Designing a minibinder against aspartate 1-decarboxylase

The surface this binder covers on bacterial aspartate 1-decarboxylase is made mostly of strands. The 76-residue minibinder lays a loop along a strand near the start of the target, pairs one of its own strands with a stretch near the end, and rests a helix on a neighboring face.

Target: MQIRVCTAKIHRATVTKADLNYIGSITIDQAILDASGILPFQMVQITNLSNGTLWQTYVLAGEKHRGEMCLNGPPARHFQPGDKIIVLAEAAVDPAELGDLNPIVVFVDEKNRITEVKKHRAIPLGATNEHGGA

Starting binder: GDADAGVAVVVPFDPDDPDDRPVARRLERRYRRRLRNVRPISELAFRDDDGNLYRSKVYEDEDGNPVVAPALKVRR

Every structure and outcome here is computed, and none is measured. Each step makes substitutions in the template, the best design so far, and is compared with it. Substitutions always refer to the binder.

V11 shares a backbone hydrogen bond with target C6 and lies against target T7, A8 and K9. P22, in the helix, has no lasting contact, and P66 touches target I3. Does V11→A/P22→A/P66→I improve predicted binding? Yes, and this becomes the template. A11 keeps only the backbone bond, I66 still meets I3, and binder R30 reaches target L54. Removing a helical proline may steady the fold, but no substitution is tested alone.

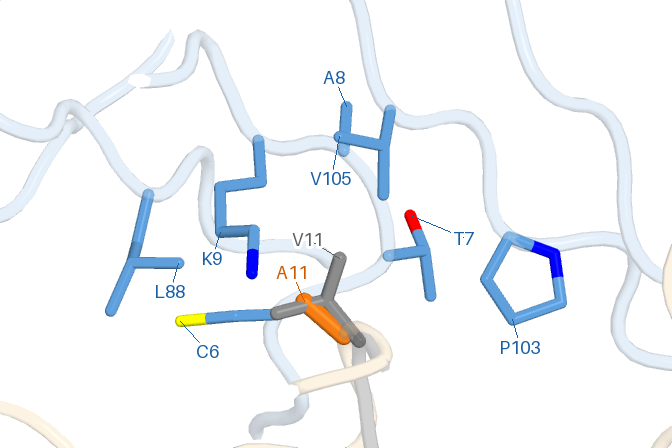
V11→A beside target C6 to K9, with the old side chain gray, the new one orange and target residues blue. In every panel, a dashed line is a polar contact in that particular model; the discussion ignores those that don't recur across predictions.

E43 grazes target L125, R47 pairs its backbone with target R121 and touches I123, and D48 forms a salt bridge with target K118 beside H120. Is E43→Y/R47→E/D48→W predicted to gain affinity? No, it loses a great deal, and the template stays. The binder has no reliable placement. Trading the salt bridge for a bulky ring is one possible cause.

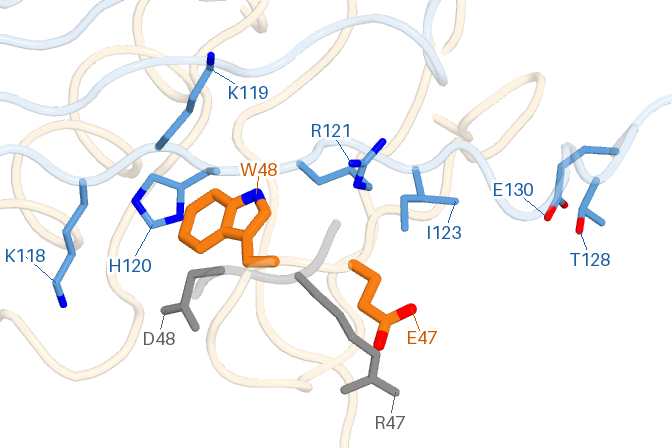
R47→E/D48→W near target K118, H120, R121 and I123.

G6 brushes target R4, and N52 brushes target K118. D20 has a salt bridge to target K9 and a hydrogen bond to H11. Is G6→Y/D20→N/N52→Y modelled as a better, worse or equivalent binder? Much worse, so it is dropped. Y6 gains target Q45 and Q56, while Y52 finds no stable partner. N20 hydrogen-bonds to K9 and H11 but lacks the charge, which may matter.

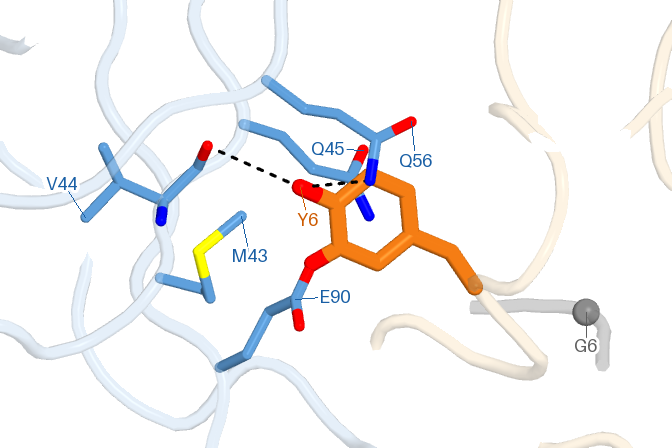
G6→Y near target Q45 and Q56.

F13 rests against target K9 and L88. Is predicted binding preserved with F13→V? No, it is reduced, and F13 stays. Valine loses L88 and hardly reaches K9, while binder A8 and V10 lose backbone bonds to target C6. The large ring probably helps anchor the whole loop.

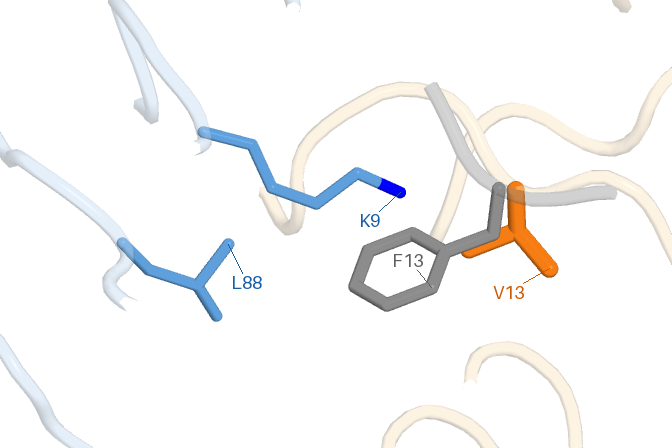
F13→V beside target K9 and L88.

V23 sits on target T47 and I86, R26 hydrogen-bonds to the backbone of target G52, and L44 touches target L98. True or false: V23→A/R26→N/L44→K weakens predicted binding? True, severely, and the template stands. A23 and K44 keep their neighbors, but N26 gives up G52 and lies against target L54. Both the lost bond and the new charge beside L98 could be costly.

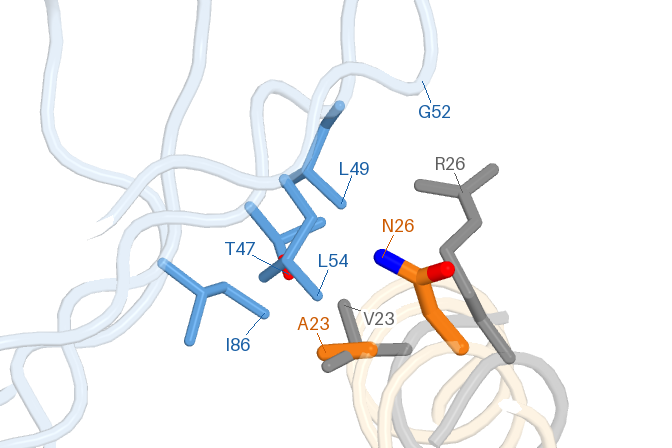
R26→N and V23→A near target T47, G52, L54 and I86.

D19 makes a salt bridge with target R12 and touches L49, while L44 lies on target L98. Does D19→L/L44→R improve predicted binding? No, it is far worse and is set aside. No dependable complex emerges. Leucine cannot pair with R12, and arginine brings charge to a greasy patch, so either could be responsible.

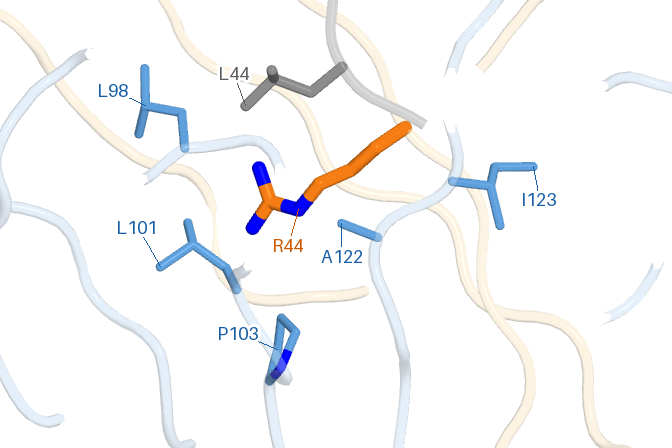
L44→R overlaid on the template's pose, near target L98, L101 and P103.

D19 still meets target R12 and L49. Is D19→Y alone a predicted gain in affinity? Yes, and it becomes the template. Tyrosine hydrogen-bonds to R12 and lies against both R12 and L49, although binder V10 loses its backbone bond to target C6. The ring's broad surface and polar tip seem able to replace the salt bridge.

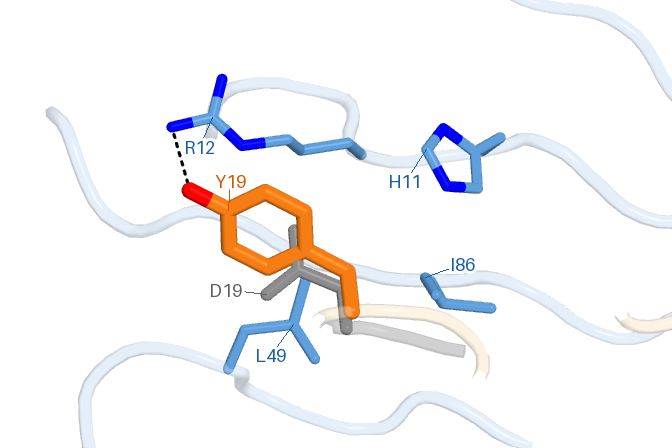
D19→Y beside target R12 and L49.

R26 touches target G52 and hydrogen-bonds to its backbone. Does R26→F give a better, worse or equivalent binder in the model? A much worse one, so R26 stays. The binder's position becomes uncertain. Phenylalanine cannot donate a side-chain hydrogen bond, which suggests that this spot needs a polar group with arginine's reach.

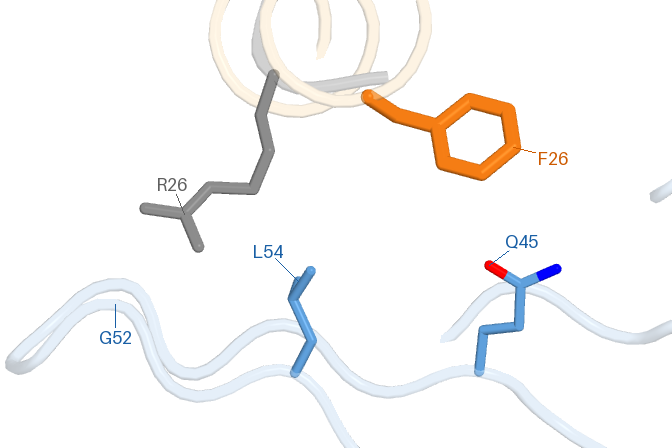
R26→F overlaid on the template's pose, near target G52 and L54.

Y19 engages target R12 and L49, L35 has no regular partner, and S42 touches target A127. Is predicted binding preserved with Y19→D/L35→F/S42→G? No, it falls, and the template is unchanged. D19 restores the salt bridge, but neither F35 nor G42 holds a contact. Undoing the tyrosine gain may contribute, as may a flexible glycine in the strand.

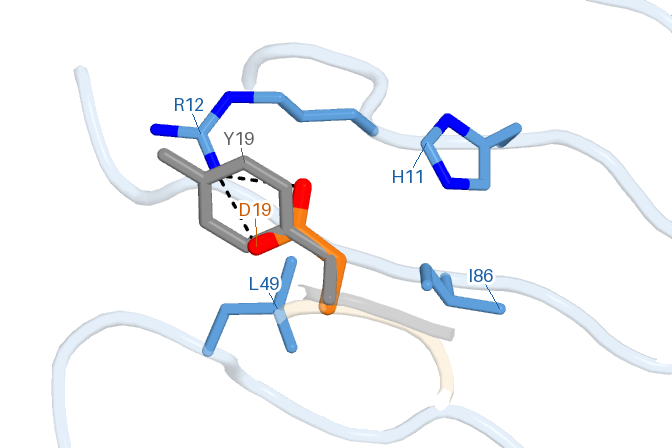
Y19→D beside target R12 and L49.

R47 pairs with the backbone of target R121 and touches I123. True or false: R47→E weakens predicted binding? False, it barely shifts, and the template keeps R47. Glutamate makes the same contacts, so charge appears to matter little here. That points to E43→Y or D48→W in the earlier combination containing R47→E.

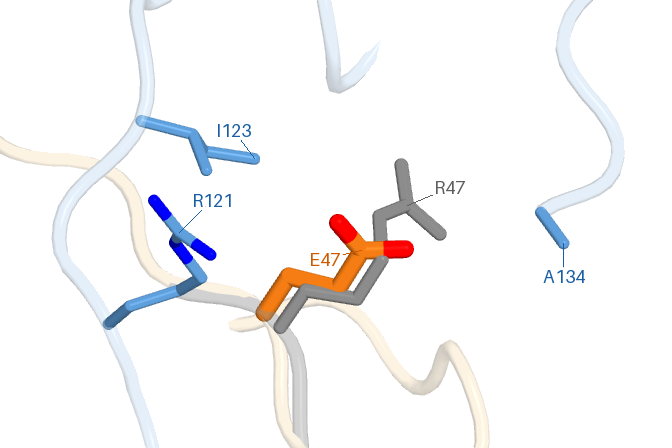
R47→E beside target R121 and I123.

A8 bonds backbone to backbone with target R4 and touches V5, D20 pairs with target K9, and I66 meets target I3. Does A8→K/D20→Y/I66→M improve predicted binding? No, it is far worse and is discarded. The model finds no convincing arrangement. Losing the acid at 20 is again a suspect, though lysine near target R4 could also be unfavorable.

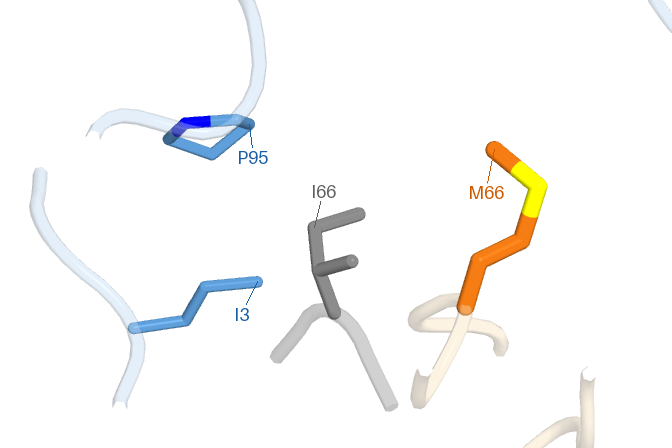
I66→M overlaid on the template's pose, near target I3 and P95.

V10 touches target V5 and L101, while R47 lies along target R121 and I123. Is V10→I/R47→L expected to raise affinity? Yes, and both enter the template. I10 keeps V5 but not L101, and L47 retains the backbone bond and the I123 contact. Leucine may suit that nonpolar neighbor, but the contacts do not explain the gain or show which substitution supplies it.

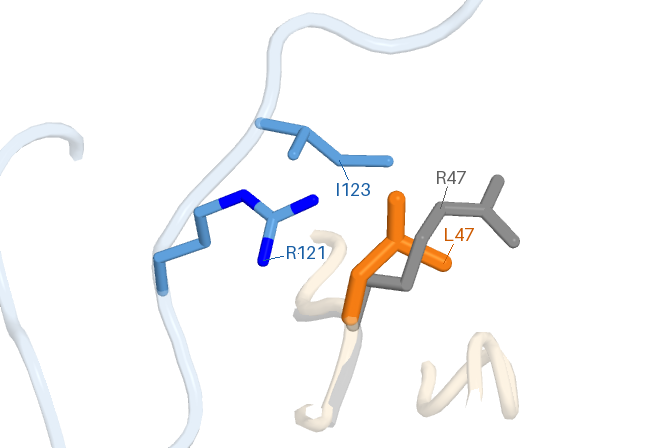
R47→L beside target R121 and I123.

A5 and E28 have no consistent target contact, and R26 bonds to the backbone of target G52. Is A5→D/R26→F/E28→R predicted to be better, worse or equivalent? Far worse, and none is kept. No trustworthy pose results. Given its earlier effect, R26→F is the likeliest cause.

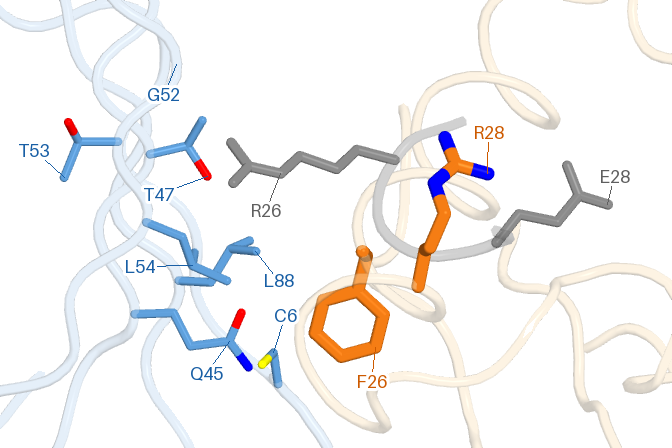
R26→F/E28→R overlaid on the template's pose, near target G52, T53 and L54.

In the same template, R26 holds its bond to target G52. Is predicted binding preserved with R26→F alone? No, it drops sharply, and arginine remains. The binder again lacks a settled position. This substitution is enough to account for the previous step, so the effects of A5→D and E28→R remain unknown.

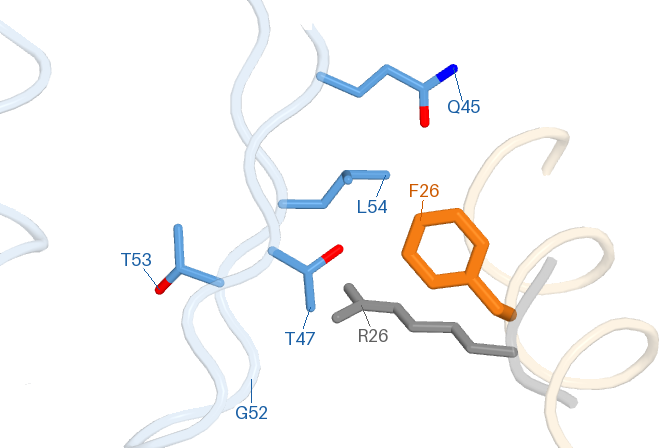
R26→F overlaid on the template's pose, near target T47, G52 and L54.

D4 skims target Q56, D48 meets target K118 and H120, and D49 shares a backbone bond with target K119. True or false: D4→T/D48→T/D49→A weakens predicted binding? True, greatly, and the template holds. The complex cannot be modelled with confidence. Removing acids beside these lysines, including the partner of K118, is a plausible reason.

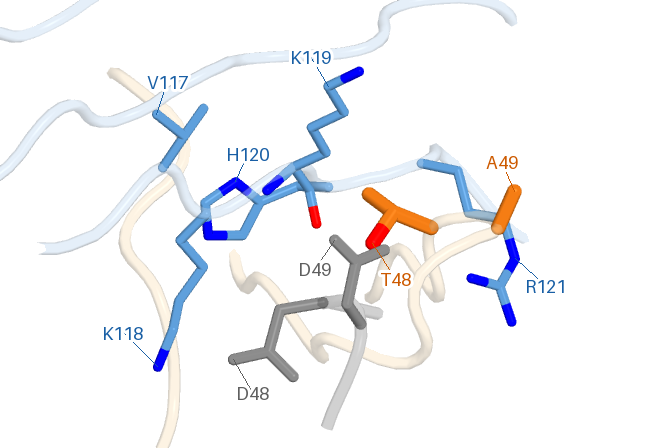
D48→T/D49→A overlaid on the template's pose, near target K118, K119 and H120.

L27 lightly touches target Q45 and L88, L47 lies along target R121 and I123, and D48 pairs with target K118. Does L27→V/L47→I/D48→N improve predicted binding? No, it is much worse and is not retained. V27 loses contact, while I47 keeps the strand pairing. N48 touches target H120 but loses K118, and binder D49 loses its bond to target K119. The charge at 48 again looks important, though it is not isolated.

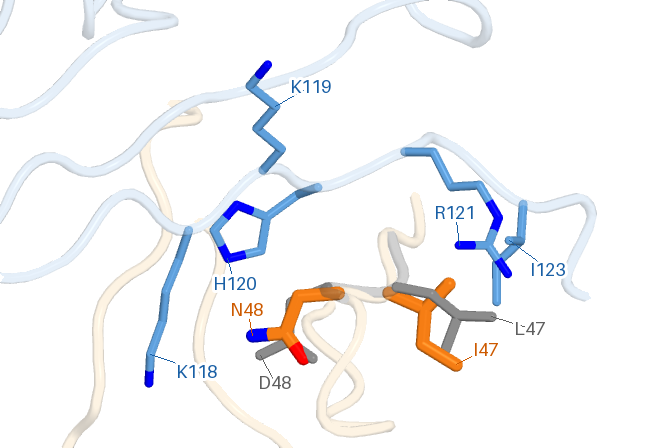
L47→I/D48→N along target K118 to R121 and I123.

V7 grazes target R4 and Q45, Y19 engages target R12 and L49, and E43 rests on target L125. Is V7→P/Y19→D/E43→K a predicted affinity gain? Yes, and it becomes the template. P7 just reaches Q45, K43 only brushes L125, and D19 regains its salt bridge. The backbones of binder G6 and A8 gain bonds to target Q45 and C6, respectively. Proline may set the loop's shape. Since tyrosine beat aspartate when tested alone, the other substitutions may be carrying this gain.

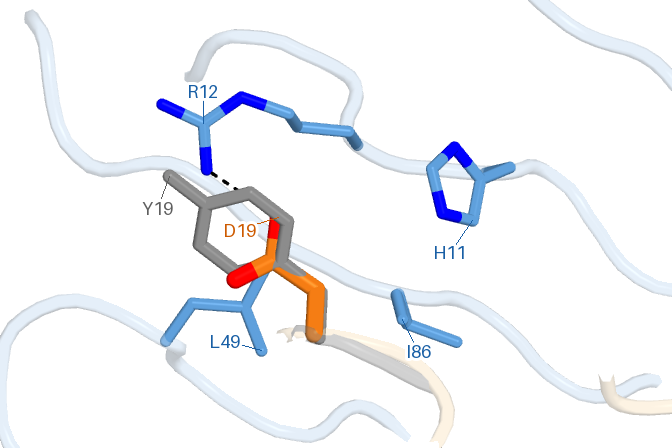
Y19→D near target H11, R12 and L49.

D19 pairs with target R12 beside L49, while L47 and D49 make backbone bonds to target R121 and K119. Is D19→R/L47→Q/D49→T modelled as better, worse or equivalent? Far worse, so the template stays. No reliable pose is found. Arginine facing R12 could be repelled, and another acid is lost near the target's lysines.

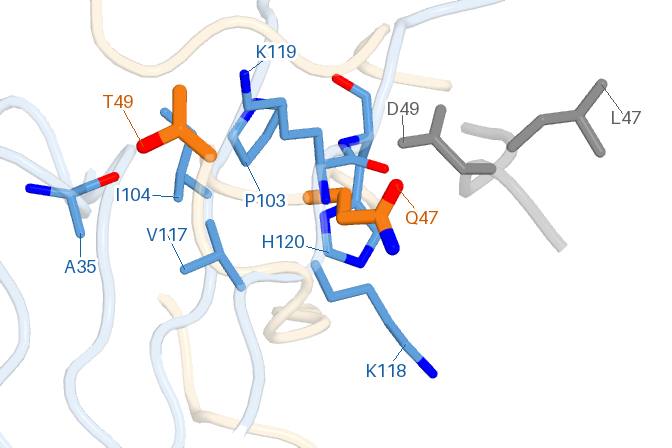
L47→Q/D49→T overlaid on the template's pose, near target K118, K119 and H120.

R30 lies on target L54, and V68 touches target V5 and L98. Is predicted binding preserved with R30→F/V68→W? No, it is greatly reduced, and neither is kept. F30 loses L54, and W68 exchanges V5 for target I3. Binder G6 and A8 lose their recently gained backbone bonds, so tryptophan may be crowding the loop, though the loss at 30 could also matter.

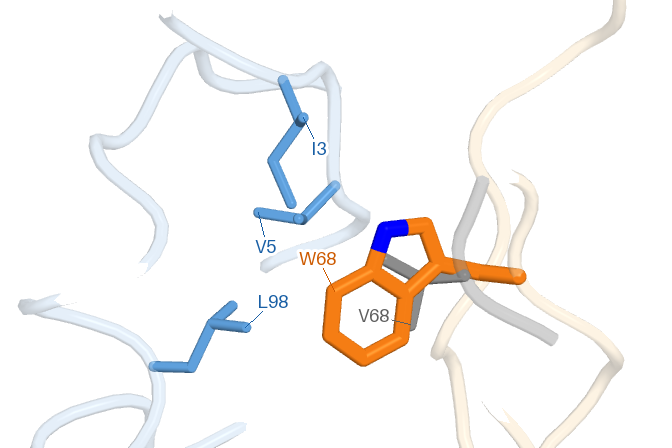
V68→W among target I3, V5 and L98.

The best design overall comes from V7→P/Y19→D/E43→K. It also carries V10→I, V11→A, P22→A, R47→L and P66→I, while position 19 is back to its original aspartate. It is predicted to bind far better than the starting design, with a confidently modelled interface.

Final binder: GDADAGPAVIAPFDPDDPDDRAVARRLERRYRRRLRNVRPISKLAFLDDDGNLYRSKVYEDEDGNIVVAPALKVRR

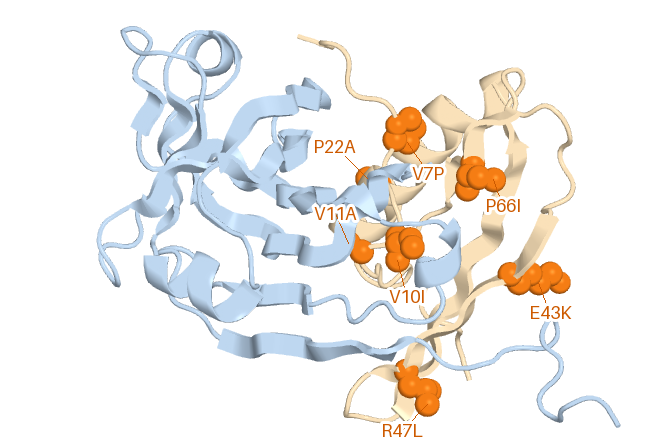
The final complex, with the target pale blue, the binder pale orange and side chains that differ from the start as orange spheres.

The predictions favor a binder that pairs its backbone with two stretches of this target: the loop around positions 6 to 12 with target R4, C6 and K9, and positions 45 to 49 with target K119, R121 and I123. The clearest side-chain preferences are a large nonpolar ring at 13 against target L88, and arginine at 26 reaching the backbone of target G52. Position 19 does well with tyrosine or aspartate, both able to engage target R12. Position 47 tolerates either charge, and leucine appears there in the best design.

On evidence from combined substitutions only, the predictions also favor acids at 20 and 48, facing target K9 and K118, and modest nonpolar side chains at 44 and 68, against target L98. They argue against shrinking F13 to valine or replacing R26 with phenylalanine and, less certainly, against removing the acids at 20, 48 and 49, placing positive charge at 19 or 44, or adding bulk at 68.